Side-chain replacements in a nanobody against a Streptomyces DUF6197 family protein

The nanobody covered a mixed surface on its target, a DUF6197 family protein from Streptomyces, where aspartate-rich loops bordered a largely nonpolar patch of helix and loop. All structures and binding effects described here were predicted by computation, not measured.

Target sequence: MTPEEILNSAADIIRRDGWYQGDNDNGDSSRGPVCLMGAIGRACTGNSRASIVDTMGDFEPGWEAAGDAVQRVVATIGTDYVGNWNDRRERTAEDVLLTLKKAAND

Starting binder sequence: EVKLVESGGGLVQPGGSLRLSCAASGSISVIYLMGWYRQTPGKQRDLVADITDRGRTYYGDSVKGRFTISRDNTKNTVYLQMNSLKPEDTAVYYCYGIFGDFRFYWGQGTQVTVSS

Predicted starting complex, target first:
């Protein structure tokens, strides 16, 4: 997958499964609500928790695309503290979806 | 760049305990997660445990309930407390981490041997 495809898929996952404020997911790594980083993980492997690590274990090229996708998000929001940005009290699912759309088109 | 250095491996009898440490140094702005893989010669790598920047933990099925991962945010260090060790836990344990550059870093590994 390209970084653009990952970011678009992450947005679709948030629309489908819901948005979560917290680490990766609400406990259901395959179908439950996900944070921004968890959505990228699920887009890559179908699992918001295990995806990054499993990809590194066998498929380095998939890791590069996921890393590039995250760096586009970092550039869009102006901070590499992506988890803290996702968890701010004033944050909404719309903010996250707009961020993913902007990062995907960059 | 980030450098990972493991310590705390060694020889222990079945049922015993060990505590592994992994210290991250270098240009660290954000730690997305840190954790441990292990590898036994001739076998595939096992994900042992990891912990995220916000403190959420994951454990492989074979170690859940026996191993505890923790981290000291002030030292960029993670610990693996290994209790009730079995001969099957014998492996080289590798620290790994994902940091603000979103690259994967490995340590050099530390040997854990569980034998009578």
């Amino acid at each position: 997958m390209t970084p653009e495809e990952i970011l678009n898929s992450a947005a679709d996952i948030i629309r489908r499964d819901g948005w979560y404020q917290g680490d990766n997911d609400n406990g259901d790594s395959s179908r439950g609500p996900v944070c921004l980083m968890g959505a990228i993980g699920r887009a890559c492997t179908g699992n918001s928790r295990a995806s990054i690590v499993d990809t590194m274990g066998d498929f380095e090229p998939g890791w590069e695309a996921a890393g590039d996708a995250v760096q586009r998000v970092v550039a869009t929001i102006g901070t590499d503290y992506v988890g803290n940005w996702n968890d701010r009290r004033e944050r909404t699912a719309e903010d996250v979806l707009l961020t993913l759309k902007k990062a995907a088109n960059d | 760049e980030v450098k990972l250095v493991e310590s705390g491996g060694g020889l222990v009898q079945p049922g015993g305990s060990l505590r592994l440490s992994c210290a991250a140094s270098g240009s660290i702005s954000v730690i997305y997660l840190m954790g441990w893989y292990r590898q036994t010669p001739g076998k595939q790598r096992d994900l042992v445990a990891d912990i995220t920047d916000r403190g959420r933990t994951y454990y492989g099925d074979s170690v859940k309930g026996r191993f505890t991962i923790s981290r000291d945010n002030t030292k960029n260090t993670v610990y693996l407390q290994m209790n009730s060790l079995k001969p099957e836990d014998t492996a080289v344990y590798y620290c790994y981490g994902i940091f603000g550059d979103f690259r994967f870093y490995w340590g050099q590994g530390t040997q854990v041997t569980v034998s009578s």

Numbering ran sequentially along each chain, without an antibody scheme. The binder's CDR1 loop met target Asp80 and Tyr81, CDR2 faced Asp23, Asp25, Arg49 and Asp87, and CDR3 covered the nonpolar patch. Each variant was made from, and compared with, the best design so far. Replacements were always in the binder, and the contact partners named belong to the target.

The first variant combined Y32H, R54N and Y58W. Binder Tyr32 had hydrogen-bonded to the Asp80 backbone, Arg54 had formed salt bridges with Asp23 and Asp87, and Tyr58 had rested against Arg49. The set was predicted to weaken binding. No reliable pose emerged, possibly because neutral asparagine could not pair with the aspartates.

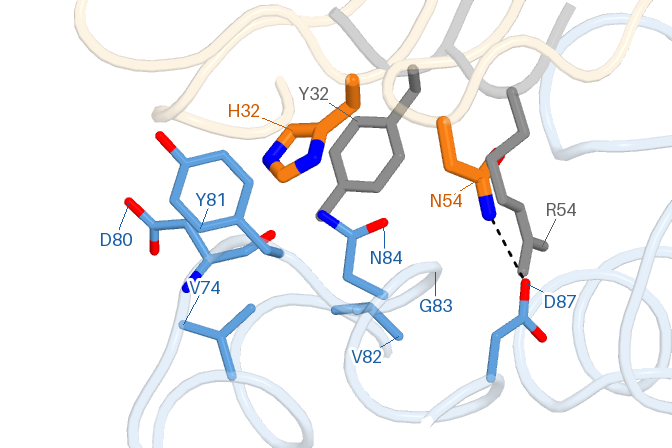
R54N and Y32H near target Asp80, Gly83 and Asp87, with old side chains gray, new ones orange and target residues blue. Each close-up shows one of several predicted models, with close polar atoms joined by dashes; some don't hold up in repeat predictions, and the text doesn't count them.

D53K, D101N and F104I replaced an aspartate near the like-charged target Asp23, another grazing Gln71, and a phenylalanine against Met56. This variant performed worse than the starting design in the model. Its placement was uncertain, leaving the cause unclear.

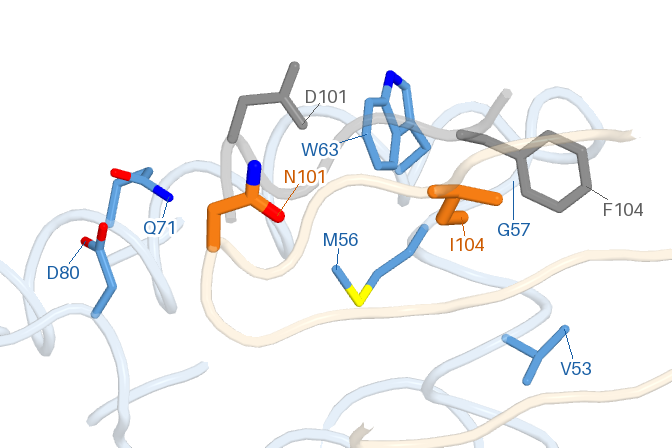
F104I and D101N with target Met56, Trp63 and Gln71.

I98V, G100P and F102M altered CDR3, where Ile98 had touched target Ile52 and Trp63, the Gly100 backbone had bonded to Gln71, and Phe102 had lain among Met37, Ile52, Trp63, Ala66, Gly67 and Val70. The binder ended up with better predicted binding, and all three were kept. Val98 only brushed Ile52, Pro100 retained the bond and added packing on Asp80, and Met102 held its site apart from Trp63 and Ala66. Proline may have stiffened the loop, although no replacement was isolated.

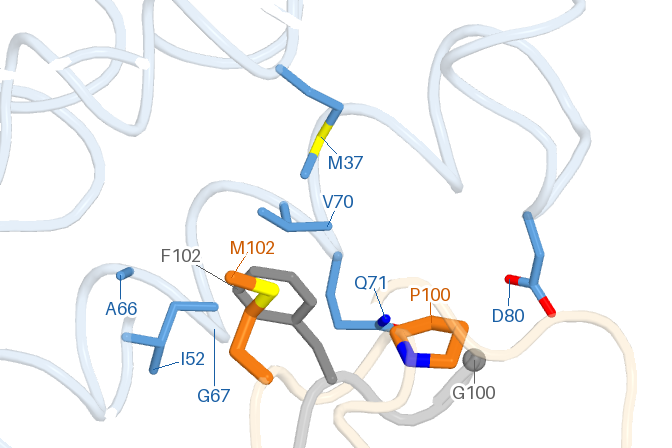
F102M and G100P with target Met37, Ile52, Val70, Gln71 and Asp80.

R54N, Y58E and M102S changed the binder's contacts with target Asp87, Arg49 and the nonpolar patch, respectively. When they were introduced, predicted binding declined sharply. No dependable pose remained, plausibly because both a charge pair and hydrophobic packing were removed.

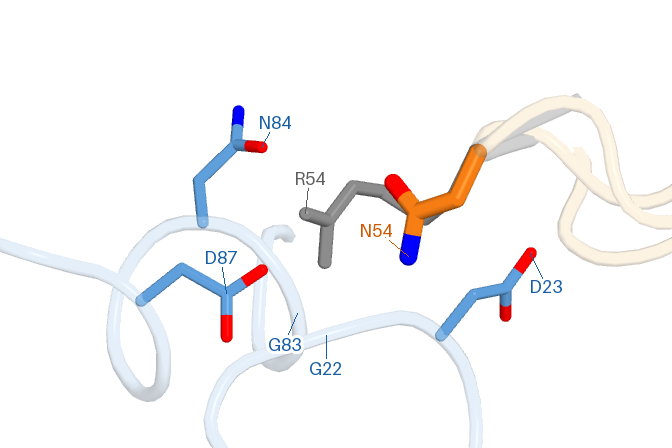
R54N, laid onto the earlier pose, near target Asp23, Gly83 and Asp87.

Y32N, R103P and F104L followed. Binder Tyr32 had contacted Met37 and Asp80, Arg103 had no steady partner, and Phe104 had touched Val53 and Phe59. The model indicated that binding would probably be severely compromised. The pose was unresolved, and asparagine may have been too short to replace tyrosine.

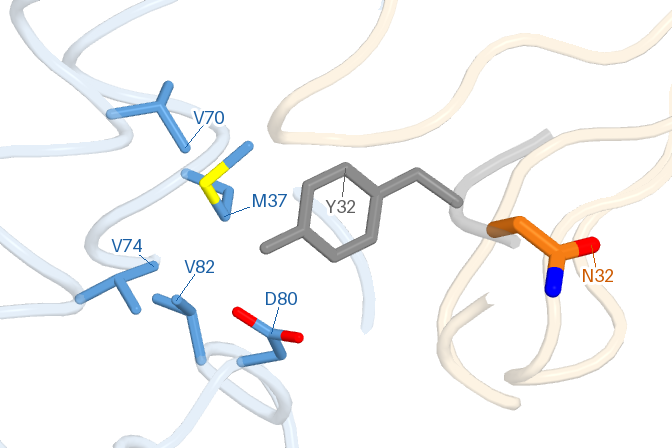
Y32N, laid onto the earlier pose, near target Met37, Val70 and Asp80.

S29Y, R56D and Y58M replaced a serine hydrogen-bonded to target Asp80, an arginine paired with Asp25, and the tyrosine on Arg49. Together they were predicted to weaken binding greatly. No trustworthy pose was found, and repulsion between binder Asp56 and the acidic loop was one plausible cause.

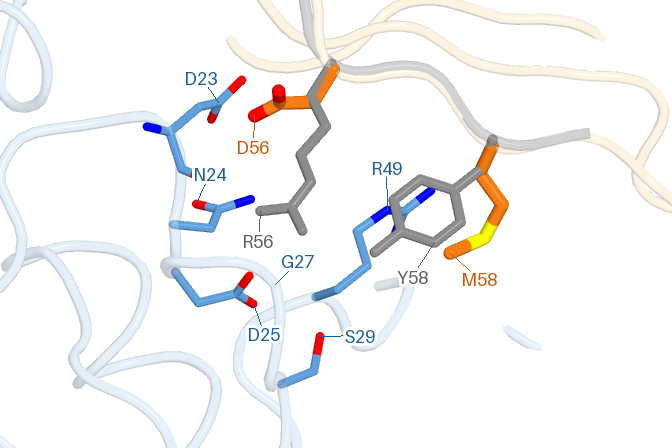
R56D and Y58M, laid onto the earlier pose, near target Asp23, Asp25 and Arg49.

D50P and R54K changed the binder's salt-bridge partners for target Arg49 and Asp87. This variant performed far worse in the model than the best design so far, with no settled pose. Lysine kept the charge but lacked arginine's spread of hydrogen-bond donors, and proline may have distorted its strand.

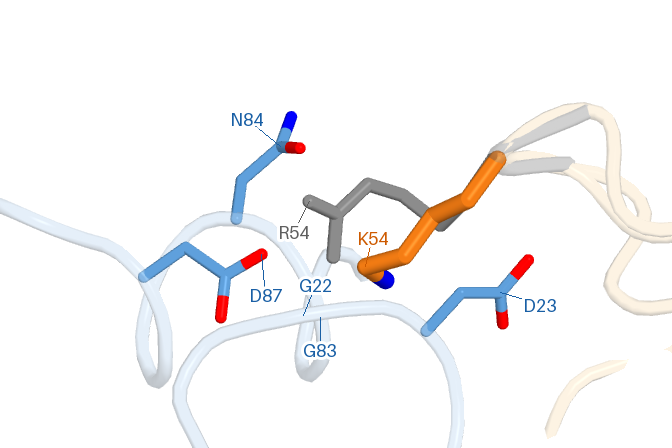
R54K, laid onto the earlier pose, near target Asp23, Gly83 and Asp87.

T52R and F104V replaced a threonine hydrogen-bonded to target Asp23 and the phenylalanine on Val53 and Phe59. Predicted binding ended up stronger, and both were carried forward. Binder Arg52 packed against Asp23 and Asn24 and bonded to the Arg49 backbone, while Val104 kept the earlier partners. A long cationic side chain probably suited the acidic loop, though either replacement could have contributed.

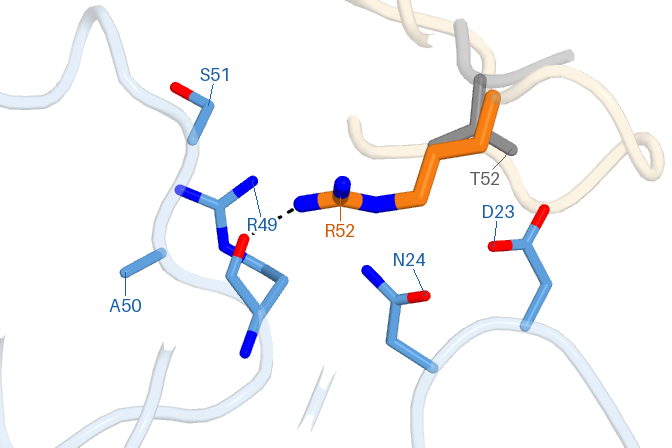
T52R with target Asp23, Asn24 and Arg49.

R54S and Y58G shortened binder Arg54, which now bridged Asp23 and Asp87 and bonded to Gly22, Asn24 and Gly83, and Tyr58, which lay on Arg49. With these introduced, modelled binding fell steeply. The binder could not be placed reliably, presumably because such small residues could not span those contacts.

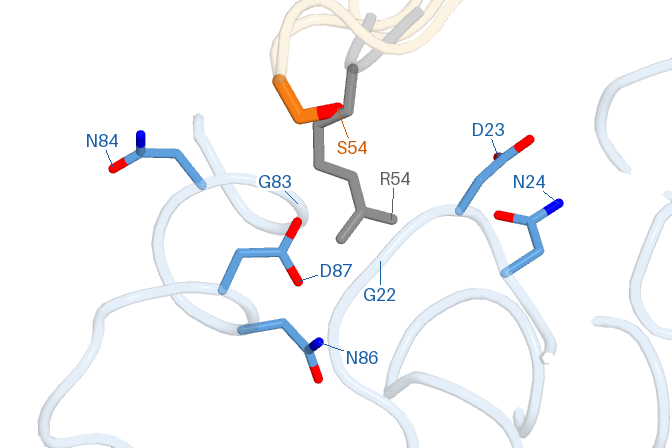
R54S near target Gly22, Asp23, Gly83 and Asp87.

R52Y, D53Y and R54Y replaced three charged binder residues around target Asp23. Binding was expected to be heavily compromised. No clear pose emerged, and the tyrosines may have crowded the site while removing its salt bridges.

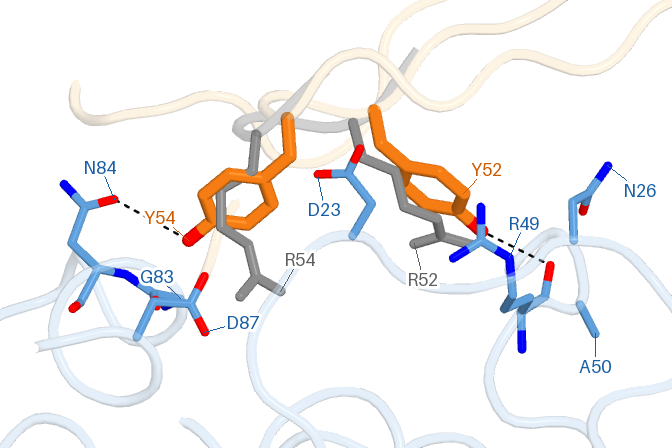
R54Y and R52Y near target Asp23, Arg49 and Asp87.

D53L alone replaced the binder aspartate beside target Asp23. It was predicted to weaken binding greatly, and no reliable pose remained. Relieving the like-charge pairing did not explain this, but the aspartate may have helped shape the CDR2 turn.

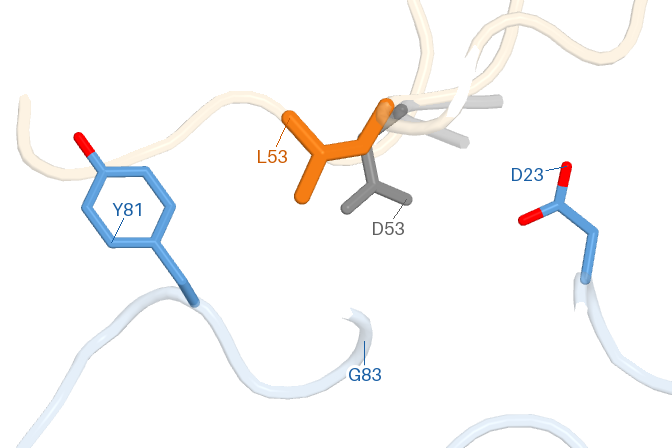
D53L near target Asp23, Tyr81 and Gly83.

R54Q alone replaced the arginine between target Asp23 and Asp87. The variant performed far worse in the model, with an undetermined pose. Glutamine could still donate hydrogen bonds, so the result suggested a need for arginine's charge and reach.

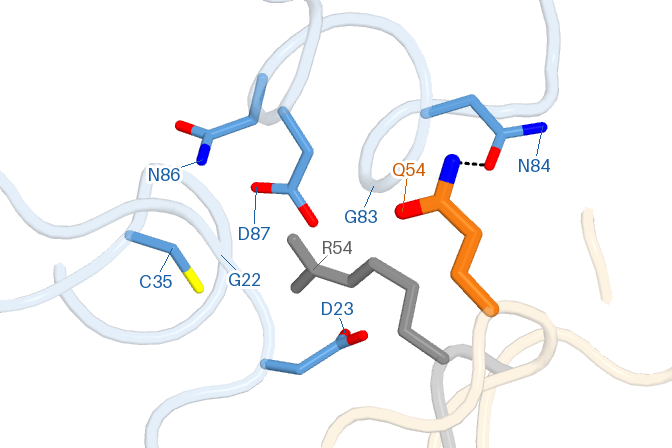
R54Q near target Gly22, Asp23, Gly83 and Asp87.

V30I, Y32R and G55R replaced a valine on target Asp80 and Tyr81, the tyrosine on Met37 and Asp80, and a glycine skimming Asp23. Predicted binding ended up much poorer, without a credible pose. Arginine may have suited neither the partly nonpolar site at binder position 32 nor the turn at 55.

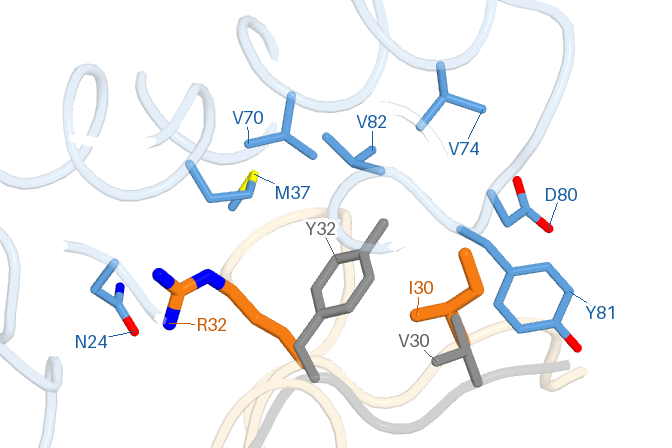
Y32R and V30I near target Met37, Asp80 and Tyr81.

R52T, R54D and P100R replaced both arginines on target Asp23 and the proline at Gln71 and Asp80. When they were introduced, computed binding dropped sharply. The pose was indeterminate, and an aspartate between two target aspartates was a likely source of repulsion.

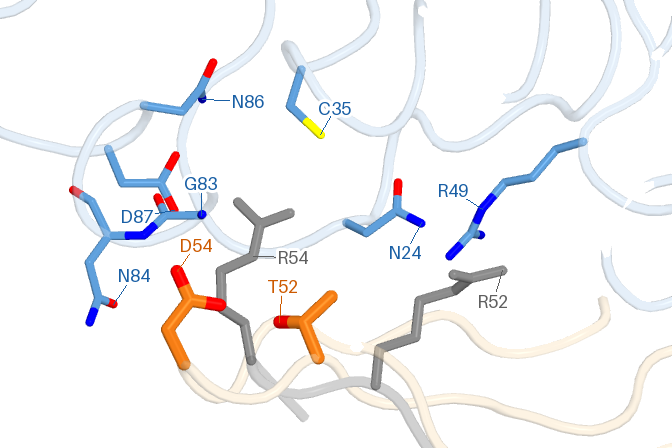
R54D and R52T near target Asn24, Arg49 and Asp87.

V30R and V104F replaced the valines on target Asp80 and Tyr81 and on Val53 and Phe59. The prediction was that binding would be badly compromised. Binder Arg30 kept Tyr81 and bonded to Asn84 but left Asp80, while Phe104 touched Val53 and Trp63. Binder Ser29 and Tyr32 also lost contacts, suggesting that arginine had unsettled CDR1, although V104F could have contributed.

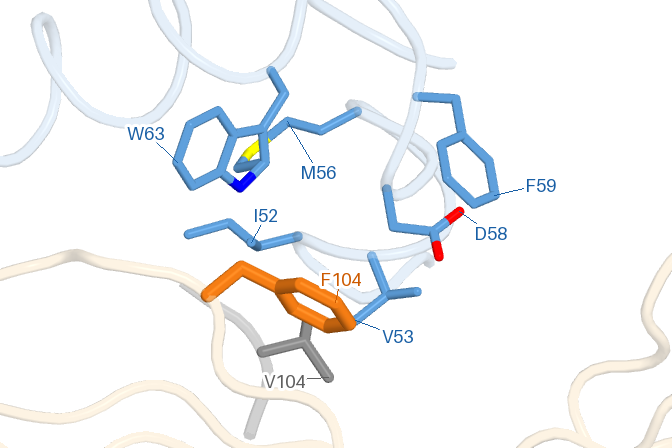
V104F with target Val53, Phe59 and Trp63.

S29T, R52Y and V104P replaced the serine bonded to target Asp80 and Tyr81, the arginine on Asp23, Asn24 and Arg49, and the valine on Val53 and Phe59. They were predicted to strengthen binding and were retained. Binder Thr29 preserved serine's contacts, Tyr52 lost the bond to the Arg49 backbone, and Pro104 packed on Phe59. The Gly55 backbone gained a bond to Asp23. Threonine and proline may have restrained their loops.

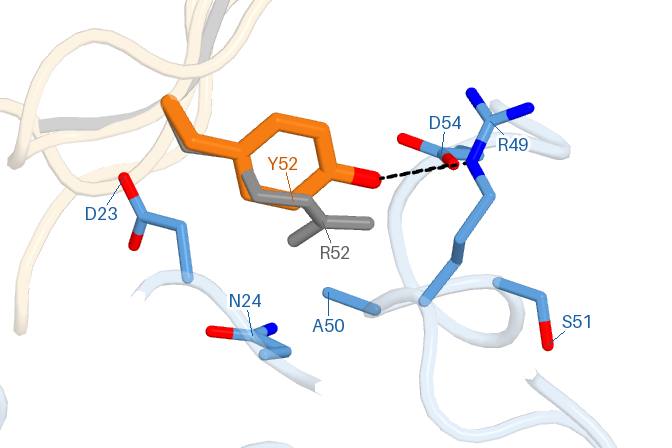
R52Y with target Asp23, Asn24 and Arg49.

Y52P, D53A and R54Y again changed the binder residues around target Asp23. The variant performed far worse in the model than the best design so far. No firm pose resulted, consistent with the other variants lacking Asp53 or Arg54.

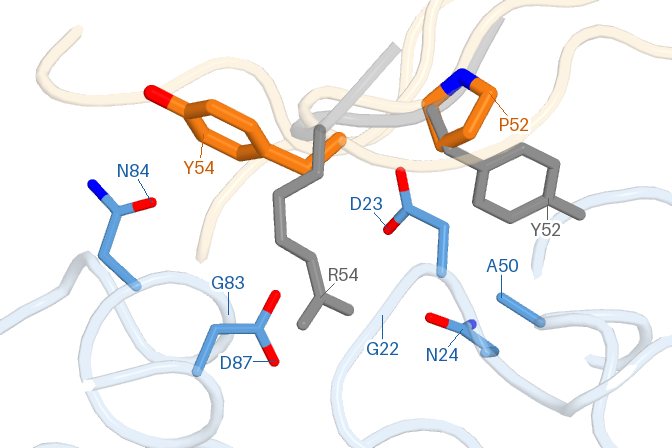
R54Y and Y52P, laid onto the earlier pose, near target Asp23, Asn24 and Asp87.

L33F, Y58A and Y105W replaced two residues without steady contacts and the tyrosine on target Arg49. Predicted binding ended up weaker. Binder Phe33 merely grazed Asn24, and Ala58 and Trp105 had no lasting partners. Target Arg49 also lost its salt bridge with binder Asp50 and lay near binder Arg56, so leaving it uncovered may have been costly.

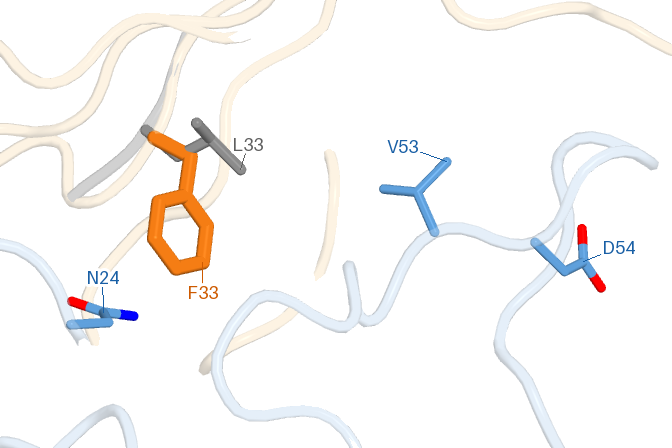
L33F near target Asn24, Val53 and Asp54.

Y52R alone replaced the tyrosine against target Asp23 and Asn24. When it was introduced, predicted binding improved, and it was kept. Binder Arg52 packed on Asp23 and regained the bond to the Arg49 backbone, which apparently outweighed the nearby like charge and the loss of binder Asp50's salt bridge. The earlier gain alongside R52Y therefore probably came from S29T, V104P or both.

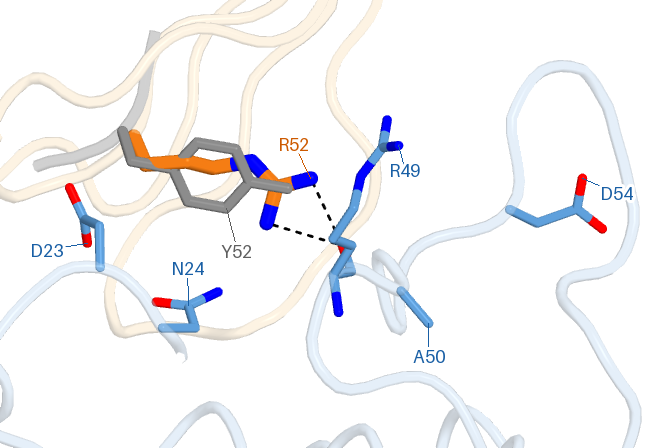
Y52R with target Asp23, Asn24 and Arg49.

This variant was the best overall, carrying S29T, T52R, I98V, G100P, F102M and F104P. It was predicted to bind far better than the starting design, with a confidently modelled interface.

Final binder sequence: EVKLVESGGGLVQPGGSLRLSCAASGSITVIYLMGWYRQTPGKQRDLVADIRDRGRTYYGDSVKGRFTISRDNTKNTVYLQMNSLKPEDTAVYYCYGVFPDMRPYWGQGTQVTVSS

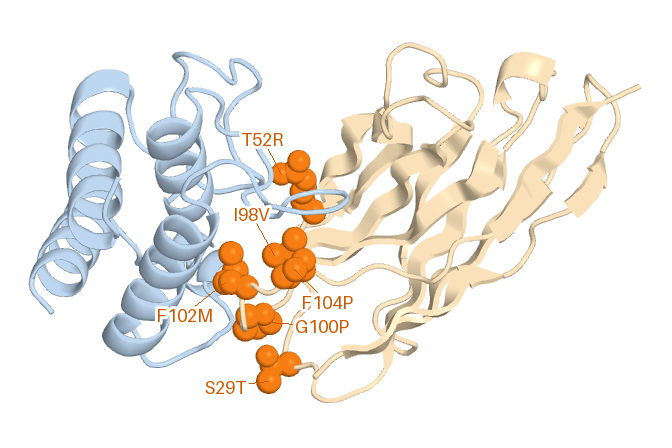
The final complex, with the target pale blue, the binder pale orange and side chains that differ from the start as orange spheres.

The predictions favored an arginine-rich CDR2 against the target's acidic loops. The clearest preferences were binder Arg54, bridging Asp23 and Asp87, arginine over tyrosine at position 52, and Asp53, which finally bonded to the Gly83 backbone. Binder Arg56 on Asp25 and Tyr58 on Arg49 also appeared worth keeping, though neither was tested alone.

On the evidence of combined replacements, the predictions also favored compact side chains at binder positions 29 and 30 beside target Asp80 and Tyr81, with a hydroxyl at 29, and tyrosine at 32. The target's nonpolar patch was best matched by a moderately sized, hydrophobic CDR3 with Val98, Pro100, Met102 and Pro104. The changes to avoid were replacing binder Arg54 or Asp53 and, less certainly, placing acids at 54 or 56, arginine at 30 or 32, or a small polar residue at 102.